# A minibinder for a Nocardia YbaB/EbfC protein

The binder covers one face of the target's N-terminal helix and reaches a helical stretch near its C-terminus. This surface mixes methionine, isoleucine, leucine and small alanines with charged and polar side chains. The target is a YbaB/EbfC family DNA-binding protein from Nocardia, and the binder has 89 residues.

Target sequence: MSNPVMDEIEARARRALNRLRDLGDEMAKVRARESSEDGAVTVEVDGSGALRDLRFTSAVSRMSPGEFEQVVVSTAHRAAAEAMARMGALITEFNEESAAQT

Starting binder: SLEELIEKFEESLPEEQKPLFRKMAAKVRKLYSAMEAYKKGESEEEFYEAGDEVLEMMDELEKDKDPSIIVVKVPFYILLIYVAKEYNN

Predicted starting complex, target first:
Amino acid sequence: MSNPVMDEIEARARRALNRLRDLGDEMAKVRARESSEDGAVTVEVDGSGALRDLRFTSAVSRMSPGEFEQVVVSTAHRAAAEAMARMGALITEFNEESAAQT
Amino acid sequence: SLEELIEKFEESLPEEQKPLFRKMAAKVRKLYSAMEAYKKGESEEEFYEAGDEVLEMMDELEKDKDPSIIVVKVPFYILLIYVAKEYNN
Repeated sequence: MSNPVMDEIEARARRALNRLRDLGDEMAKVRARESSEDGAVTVEVDGSGALRDLRFTSAVSRMSPGEFEQVVVSTAHRAAAEAMARMGALITEFNEESAAQT
Repeated sequence: SLEELIEKFEESLPEEQKPLFRKMAAKVRKLYSAMEAYKKGESEEEFYEAGDEVLEMMDELEKDKDPSIIVVKVPFYILLIYVAKEYNN
């Protein structure tokens, strides 16, 4: 019971879902890793900005609690900004590919 | 059922996206009803009209670069695949 209109609708819908799945897979692989200037603190986040890894060197022991907090927060903000930039680039590339398919 | 899927998808969407989804769902319902009549040997014209409306909406969605509507596109394509499965069943 094939029909050309139903076949076209199904094929386009499946292709669109496959492209969206591929975008989602690429977004799920996004990781951003940033270190403080002296390397004392390293932060890695995923594409949502969620913390994946946090590493310290012995240099942290010489920081006041306030200095430590500032370094961690600023390093994490830079990692999140990088992850967001990567996510935005993937979406832009996806949209440009969609336009090229016409 | 198609209506159960539509209800579940709409419930899961942000409020600002529900009007667009309802527009999409209306096209899918029209296609589904016309498909059922077509399979019984009834109006071919109504089926192709509903199909053209869906294809036109798909064309519009392919041109739309707004990333915020991706969440609505996924359920729309799933509903279309559901209808295609029902056609071939």

All structures and outcomes here come from computation, not from an assay. Every edit is to the binder, and each trial is built on and compared with the current lead, initially the starting design.

## Contacts along the target's N-terminal helix

Trial 1 puts isoleucine in place of Met58, which rests on target Arg12 and Ala13, and phenylalanine in place of Tyr87, which hydrogen-bonds to the backbone of target Met1 and touches Ser2, Asn3 and Met6. The pair is a probable improvement and becomes the current lead. Ile58 keeps target Arg12, Phe87 keeps Asn3 and Met6, and binder Glu62 loses its salt bridge to Arg12. The thinner contacts do not explain the gain, and neither edit can be credited alone.

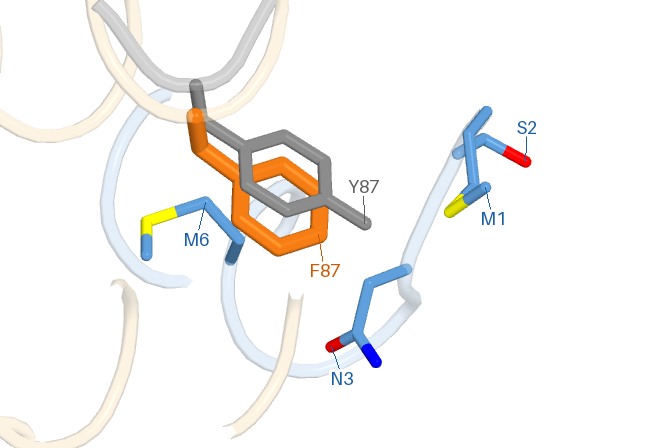
Phenylalanine in place of Tyr87 beside target Met1, Ser2, Asn3 and Met6, with the old side chain gray, the new one orange and the target blue. Here and below, any dashes link polar atoms that lie close in one sampled model; the text goes by what most predictions agree on, which may be fewer bonds.

Trial 2 has aspartate in place of Lys63, which touches target Thr102, and leucine in place of Phe87, which lies against target Asn3 and Met6. Predicted affinity goes down. Asp63 makes no steady contact, Leu87 reaches only Met6, and binder Tyr48 loses its hydrogen bond to Asn3. Leucine may cover this end of the helix less well than a ring, though the aspartate could also be responsible.

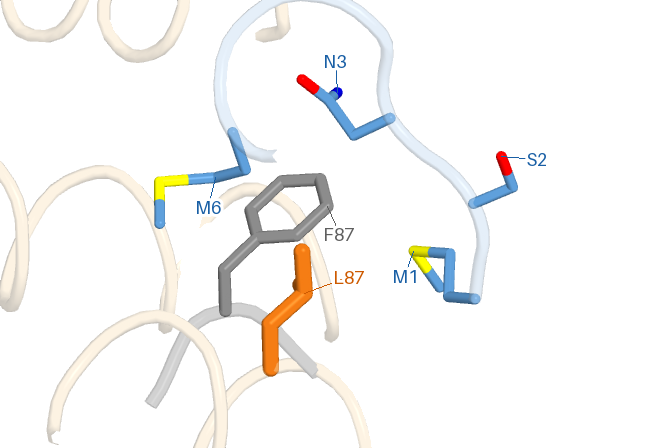
Leucine in place of Phe87, with target Met1, Ser2, Asn3 and Met6.

Trial 3 combines phenylalanine in place of Ile58, which contacts target Arg12, with aspartate in place of Lys63, next to target Thr102. The swap is expected to leave a weaker binder. Phe58 adds target Ala13 while binder Leu80 loses it, and Asp63 only grazes Thr102. Asp63 is common to this loss and the previous one, so a negative charge there is suspect.

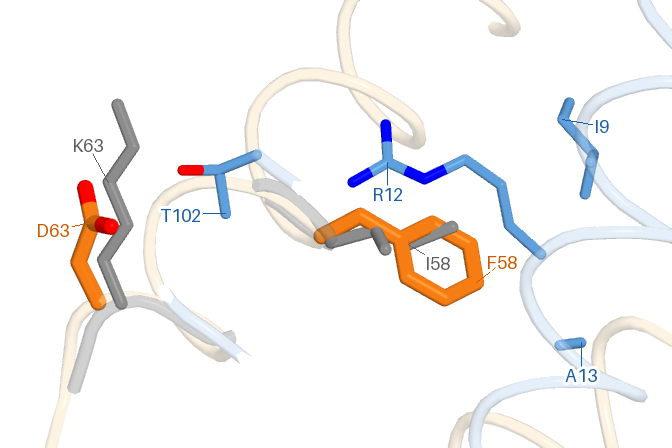
Phenylalanine in place of Ile58 and aspartate in place of Lys63, with target Ile9, Arg12, Ala13 and Thr102.

Trial 4 sets tryptophan in place of Tyr77, which spans target Ala13, Ala16, Leu17 and Leu20, and histidine in place of Phe87, on target Asn3 and Met6. The pair is likely to be very detrimental to binding. Trp77 misses Leu20, His87 keeps only Met6, and binder Tyr38 no longer bonds to Asn3. A bulkier ring on the alanines and a more polar one against methionine could each fit poorly.

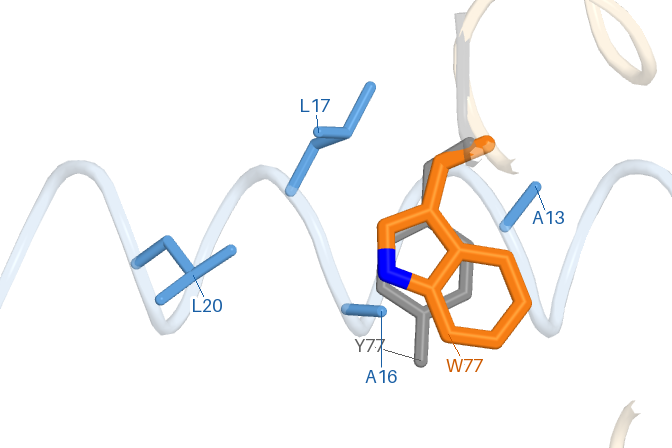
Tryptophan in place of Tyr77, with target Ala13, Ala16, Leu17 and Leu20.

## Around target Arg12, Arg14 and the C-terminal stretch

Trial 5 uses tyrosine in place of Asp59, the salt-bridge partner of target Arg12, and leucine in place of Lys65, which touches target Asn95 and shares a backbone hydrogen bond with it. This is a probable impairment. Leu65 preserves those contacts, but Tyr59 merely brushes target Thr102. Losing the aspartate's charge pairing is the likelier cause, even though binder Glu62 now pairs with Arg12.

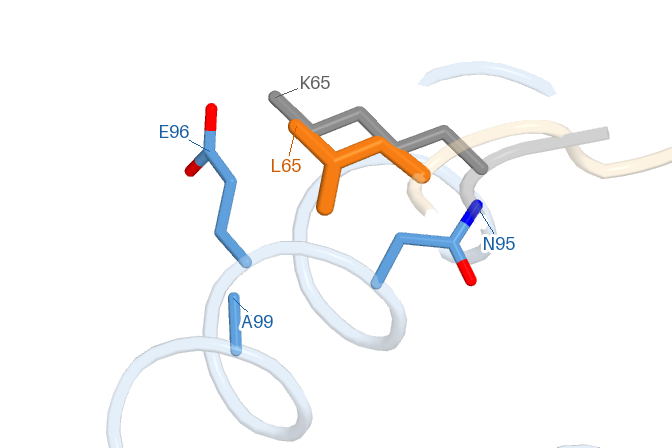
Leucine in place of Lys65, with target Asn95, Glu96 and Ala99.

Trial 6 brings aspartate in place of Glu62, which hydrogen-bonds to target Ser98 and touches Thr102, and leucine in place of Ala84, which sits on target Met6 and Glu10. Computed affinity falls sharply. Asp62 turns to target Arg12 and Leu84 adds Ile9, while binder Lys63 leaves Thr102 and Tyr38 leaves Asn3. The shorter acid may give up the C-terminal stretch, or the leucine may wedge the helices apart.

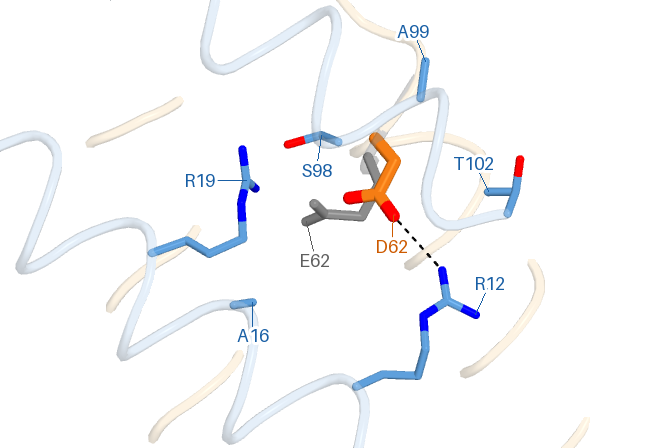
Aspartate in place of Glu62, with target Arg12, Ser98, Ala99 and Thr102 among the residues drawn.

Trial 7 places valine in place of Ile81, which contacts target Ala13 and Arg14. The edit is predicted to make a stronger binder and is carried forward. Val81 touches only Arg14, and binder Glu62 gains a backbone-to-backbone hydrogen bond with target Ala99. The gain belongs to this single edit, perhaps because a smaller branched side chain lets the helices settle together.

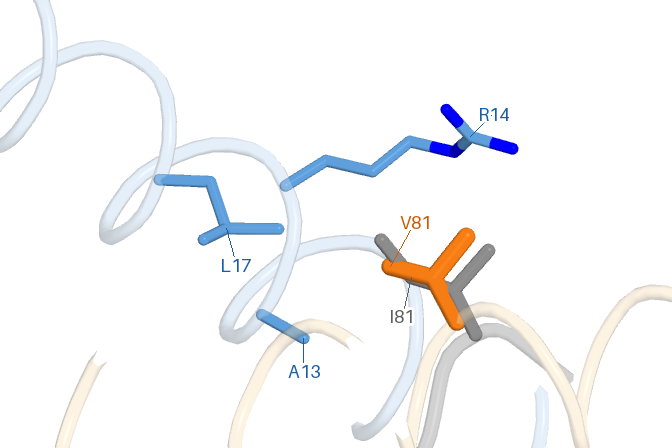
Valine in place of Ile81, with target Ala13, Arg14 and Leu17.

## The hydrophobic patch and the rim of the interface

Trial 8 tries serine in place of Glu16, a helix 2 residue with no steady target contact. It is likely neutral for binding, and the lead is unchanged. Ser16 also stays clear of the target, which presumably explains the indifference.

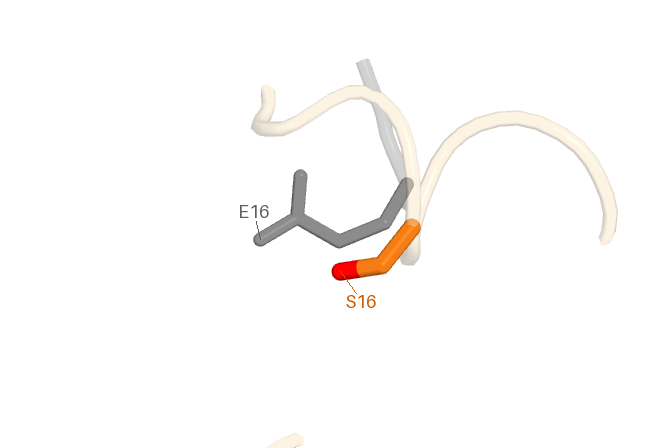
Serine in place of Glu16, with no target residue near enough to draw.

Trial 9 pairs alanine in place of Tyr77, on target Ala13, Ala16, Leu17 and Leu20, with histidine in place of Asn88, which grazes target Ser2 and Glu10. The result is a probable impairment. Ala77 retains only Ala13 and Leu17. His88 hydrogen-bonds to Glu10 and the Met1 backbone, but that apparently cannot replace the ring's cover of a nonpolar patch.

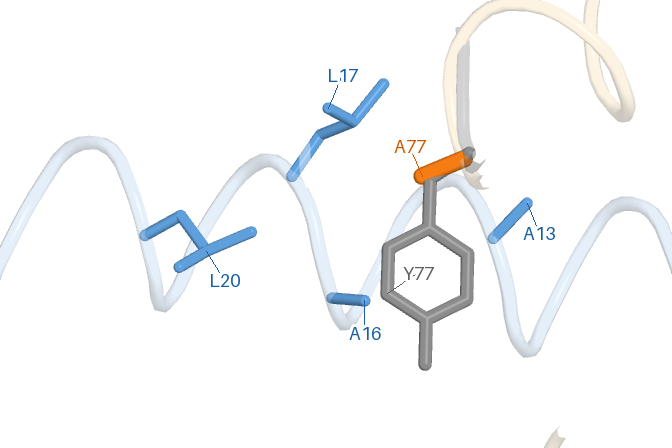
Alanine in place of Tyr77, with target Ala13, Ala16, Leu17 and Leu20.

Trial 10 has glutamine in place of Lys63, which touches target Thr102. Predicted affinity holds steady, so the lysine stays. Gln63 hydrogen-bonds to Thr102 and the backbone of target Ala99. Such bonds at the rim may do little more than replace bonds to water, and a positive charge seems unnecessary here.

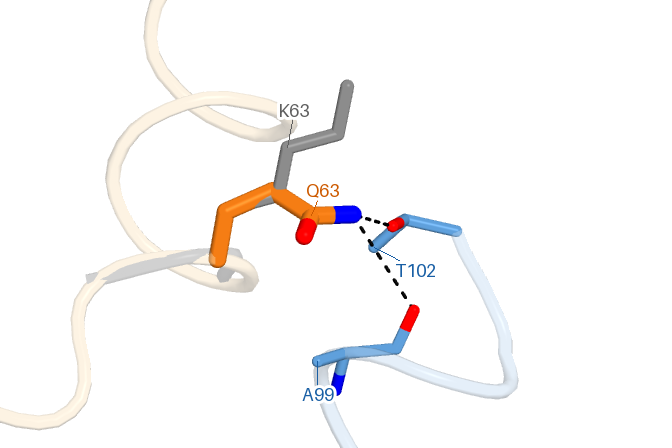
Glutamine in place of Lys63, with target Ala99 and Thr102.

Trial 11 puts leucine in place of Tyr38, which hydrogen-bonds to target Asn3. The modelled binder is about as good as the current lead, which is kept. Leu38 has no steady target contact, so the tyrosine's bond appears dispensable.

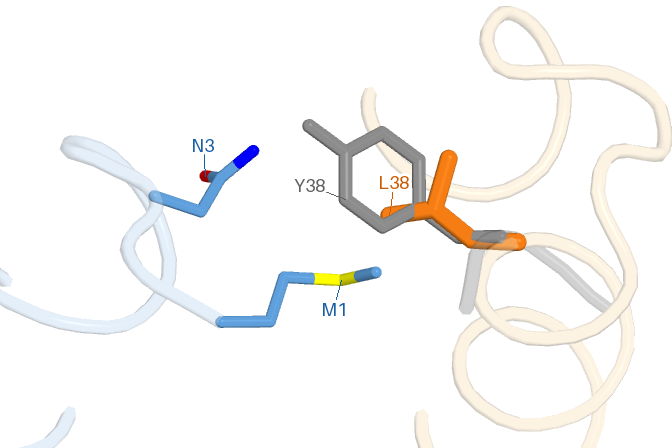
Leucine in place of Tyr38, with target Met1 and Asn3.

Trial 12 takes phenylalanine in place of Leu31, which rests on target Met6, and histidine in place of Asn88, loosely near target Ser2 and Glu10. The pair is likely neutral and is not adopted. Phe31 extends to target Ile9 and His88 bonds to the Met1 backbone. Histidine's tolerance here points to Ala77 as the problem in trial 9.

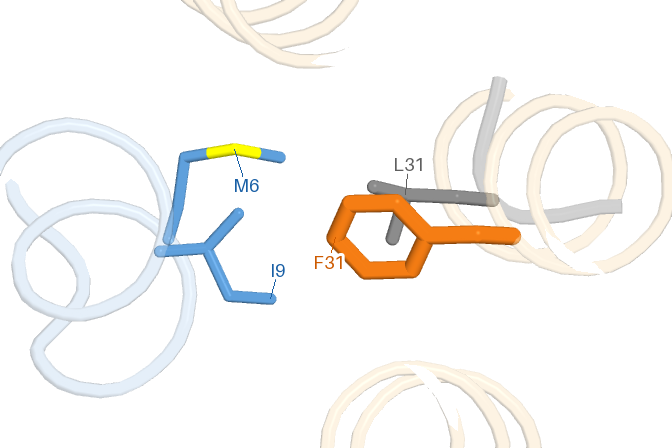
Phenylalanine in place of Leu31, with target Met6 and Ile9.

Trial 13 joins phenylalanine in place of Leu31, on target Met6, to alanine in place of Tyr77, on the patch from target Ala13 to Leu20. It is a probable impairment. Phe31 again reaches Ile9, and Ala77 again leaves Ala16 and Leu20 uncovered. The alanine has now lost with each of two partners that were harmless together, which strongly implicates removal of the ring.

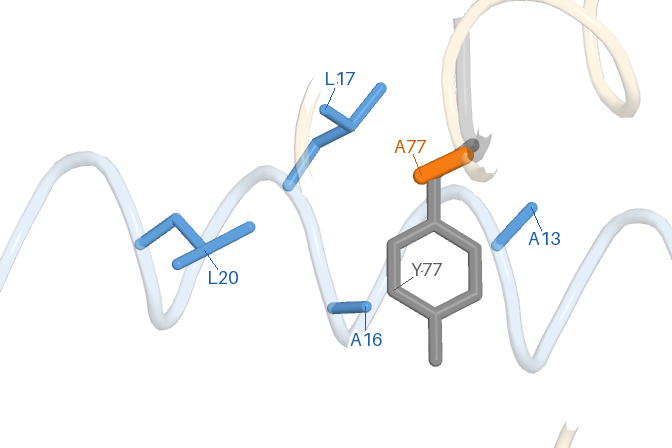
Alanine in place of Tyr77, with target Ala13, Ala16, Leu17 and Leu20.

Trial 14 has tryptophan in place of Pro67, which grazes target Ile91, and isoleucine in place of Val81, on target Arg14. Computed affinity drops. Trp67 lies against target Leu20, Leu23, Ile91 and Phe94, and Ile81 regains Ala13, but backbone bonds from binder Glu62 to Ala99 and Lys65 to Asn95 disappear. Undoing trial 7 may account for the loss, so the tryptophan's own effect is unclear.

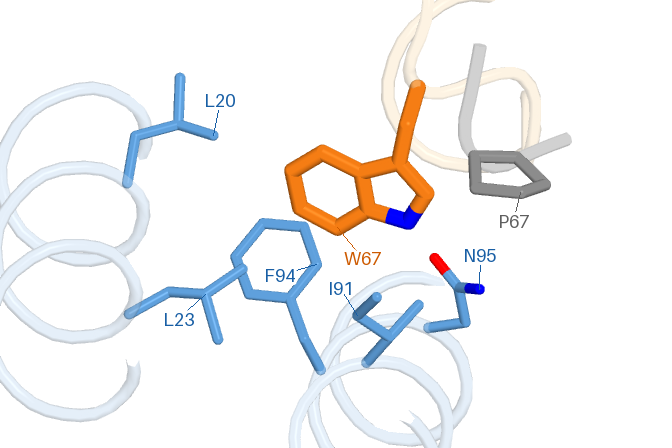
Tryptophan in place of Pro67, with target Leu20, Leu23, Ile91, Phe94 and Asn95.

Trial 15 tests glutamate in place of Tyr48, which hydrogen-bonds to target Asn3 and touches Val5. It should leave an equally good binder, by prediction, and is set aside. Glu48 hardly reaches either residue, and binder Tyr38 also releases Asn3. Hydrogen bonds to that asparagine seem to contribute little.

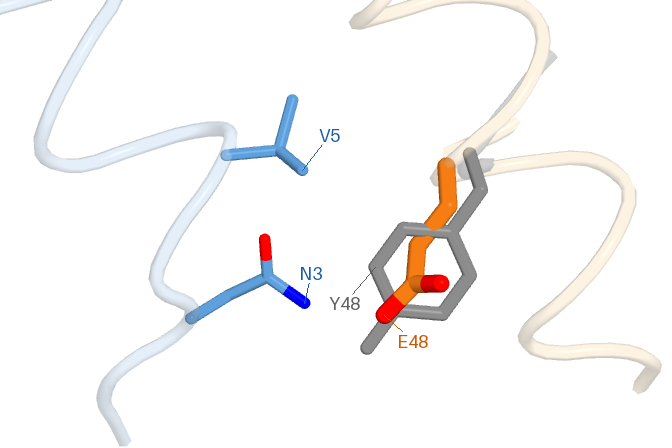
Glutamate in place of Tyr48, with target Asn3 and Val5.

## The binder's helix 4 and the residues leading into it

Trial 16 sets alanine in place of Lys63, against target Thr102, and phenylalanine in place of Tyr77, across target Ala13, Ala16, Leu17 and Leu20. The pair is likely detrimental to binding. Ala63 only skims target Ala99 and Thr102, and Phe77 misses Leu20. Either the tyrosine hydroxyl or a long side chain at 63 may matter, and the trial cannot separate them.

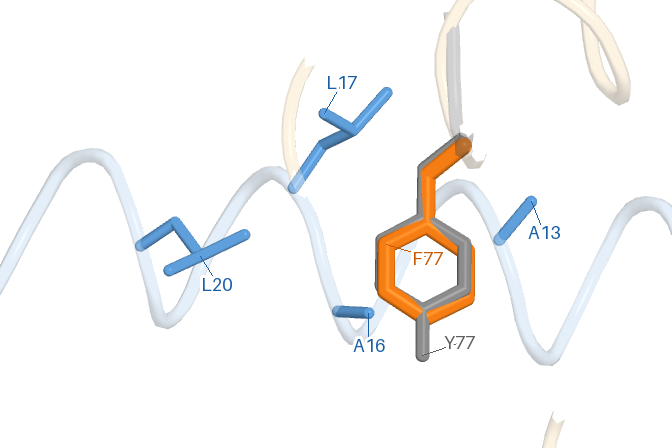
Phenylalanine in place of Tyr77, with target Ala13, Ala16, Leu17 and Leu20.

Trial 17 uses alanine in place of Lys73, which brushes target Leu20, and valine in place of Ile78, which rests on target Leu17. This is a probable impairment. Ala73 loses touch and Val78 keeps Leu17, while binder Glu62 trades its backbone bond with target Ala99 for a salt bridge to Arg12. Trimming both side chains may loosen the fit beside the leucines.

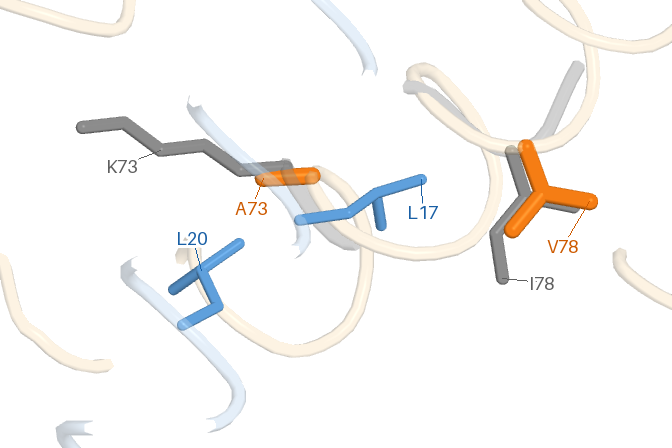
Valine in place of Ile78 and alanine in place of Lys73, with target Leu17 and Leu20.

Trial 18 brings asparagine in place of Asp64, in light contact with target Asn95, and arginine in place of Val74, in light contact with target Leu17 and Leu20. Predicted affinity goes up, and both edits join the current lead. The new residues touch the same partners just as lightly, binder Pro67 settles on target Ile91, and Tyr77 leaves Leu20. These shifts do not clearly explain the gain. Both edits make the binder less negative, which might suit an acidic target.

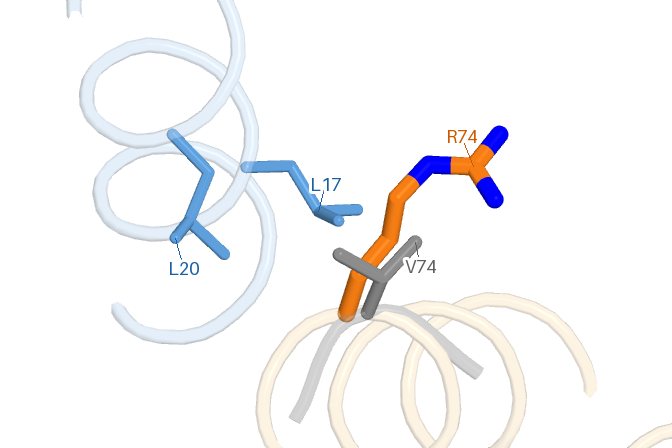
Arginine in place of Val74, with target Leu17 and Leu20.

Trial 19 returns to helix 2 with phenylalanine in place of Leu31, which rests on target Met6. The model gives an equally good binder, so the leucine stays. Phe31 adds target Ile9 as before, suggesting room for a ring but no need for one.

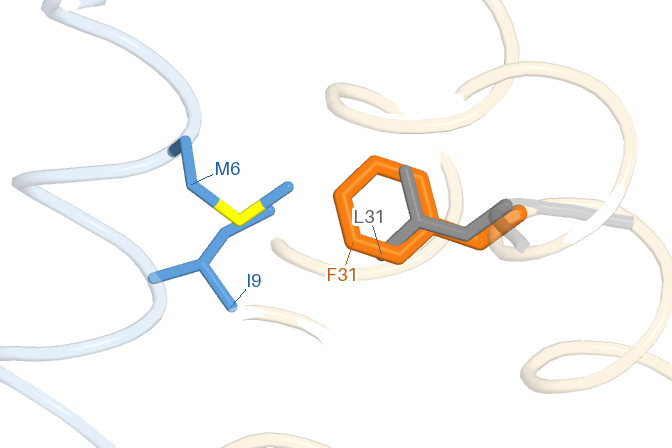
Phenylalanine in place of Leu31, with target Met6 and Ile9.

## What the target wants from a binder

The best design is the lead from trial 18, carrying Ile58, Asn64, Arg74, Val81 and Phe87. It is predicted to bind far better than the start, and its interface is modelled with confidence.

Final binder: SLEELIEKFEESLPEEQKPLFRKMAAKVRKLYSAMEAYKKGESEEEFYEAGDEVLEMIDELEKNKDPSIIVVKRPFYILLVYVAKEFNN

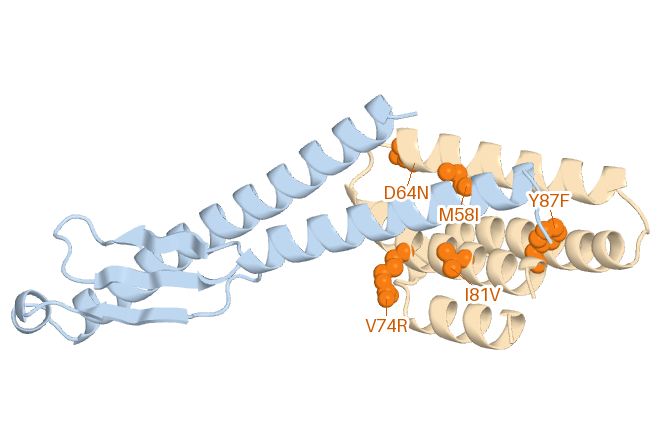
The whole final complex, with the target pale blue, the binder pale orange and side chains that differ from the start as orange spheres.

The predictions favor a snug nonpolar face along the target's N-terminal helix. Binder Leu31, Phe47, Ala84 and Phe87 surround target Met6, while Val54, Leu55 and Leu80 cover Ile9. Tyr77 lies over target Ala13, Ala16 and Leu17, with Ile78 alongside, and every design that replaces it fares worse. Valine is preferred to isoleucine at binder position 81, the one gain traced to a single edit.

Among polar contacts, the predictions favor binder Asp59 paired with target Arg12, and Glu62 and Lys65 making backbone bonds to target Ala99 and Asn95. A salt bridge from position 62 to Arg12 appears in every losing design, so it may mark a less favorable fit. Lysine or glutamine serves at 63, and Asn64 and Arg74 help as a pair. Binder positions 16, 31, 38 and 48 tolerate the changes tried.

On the evidence of paired edits, the predictions discourage aspartate at 62 or 63, extra bulk at 84, leucine or histidine at 87, and trimming 73 and 78 together. Added contacts alone are a poor guide to what they favor on this target.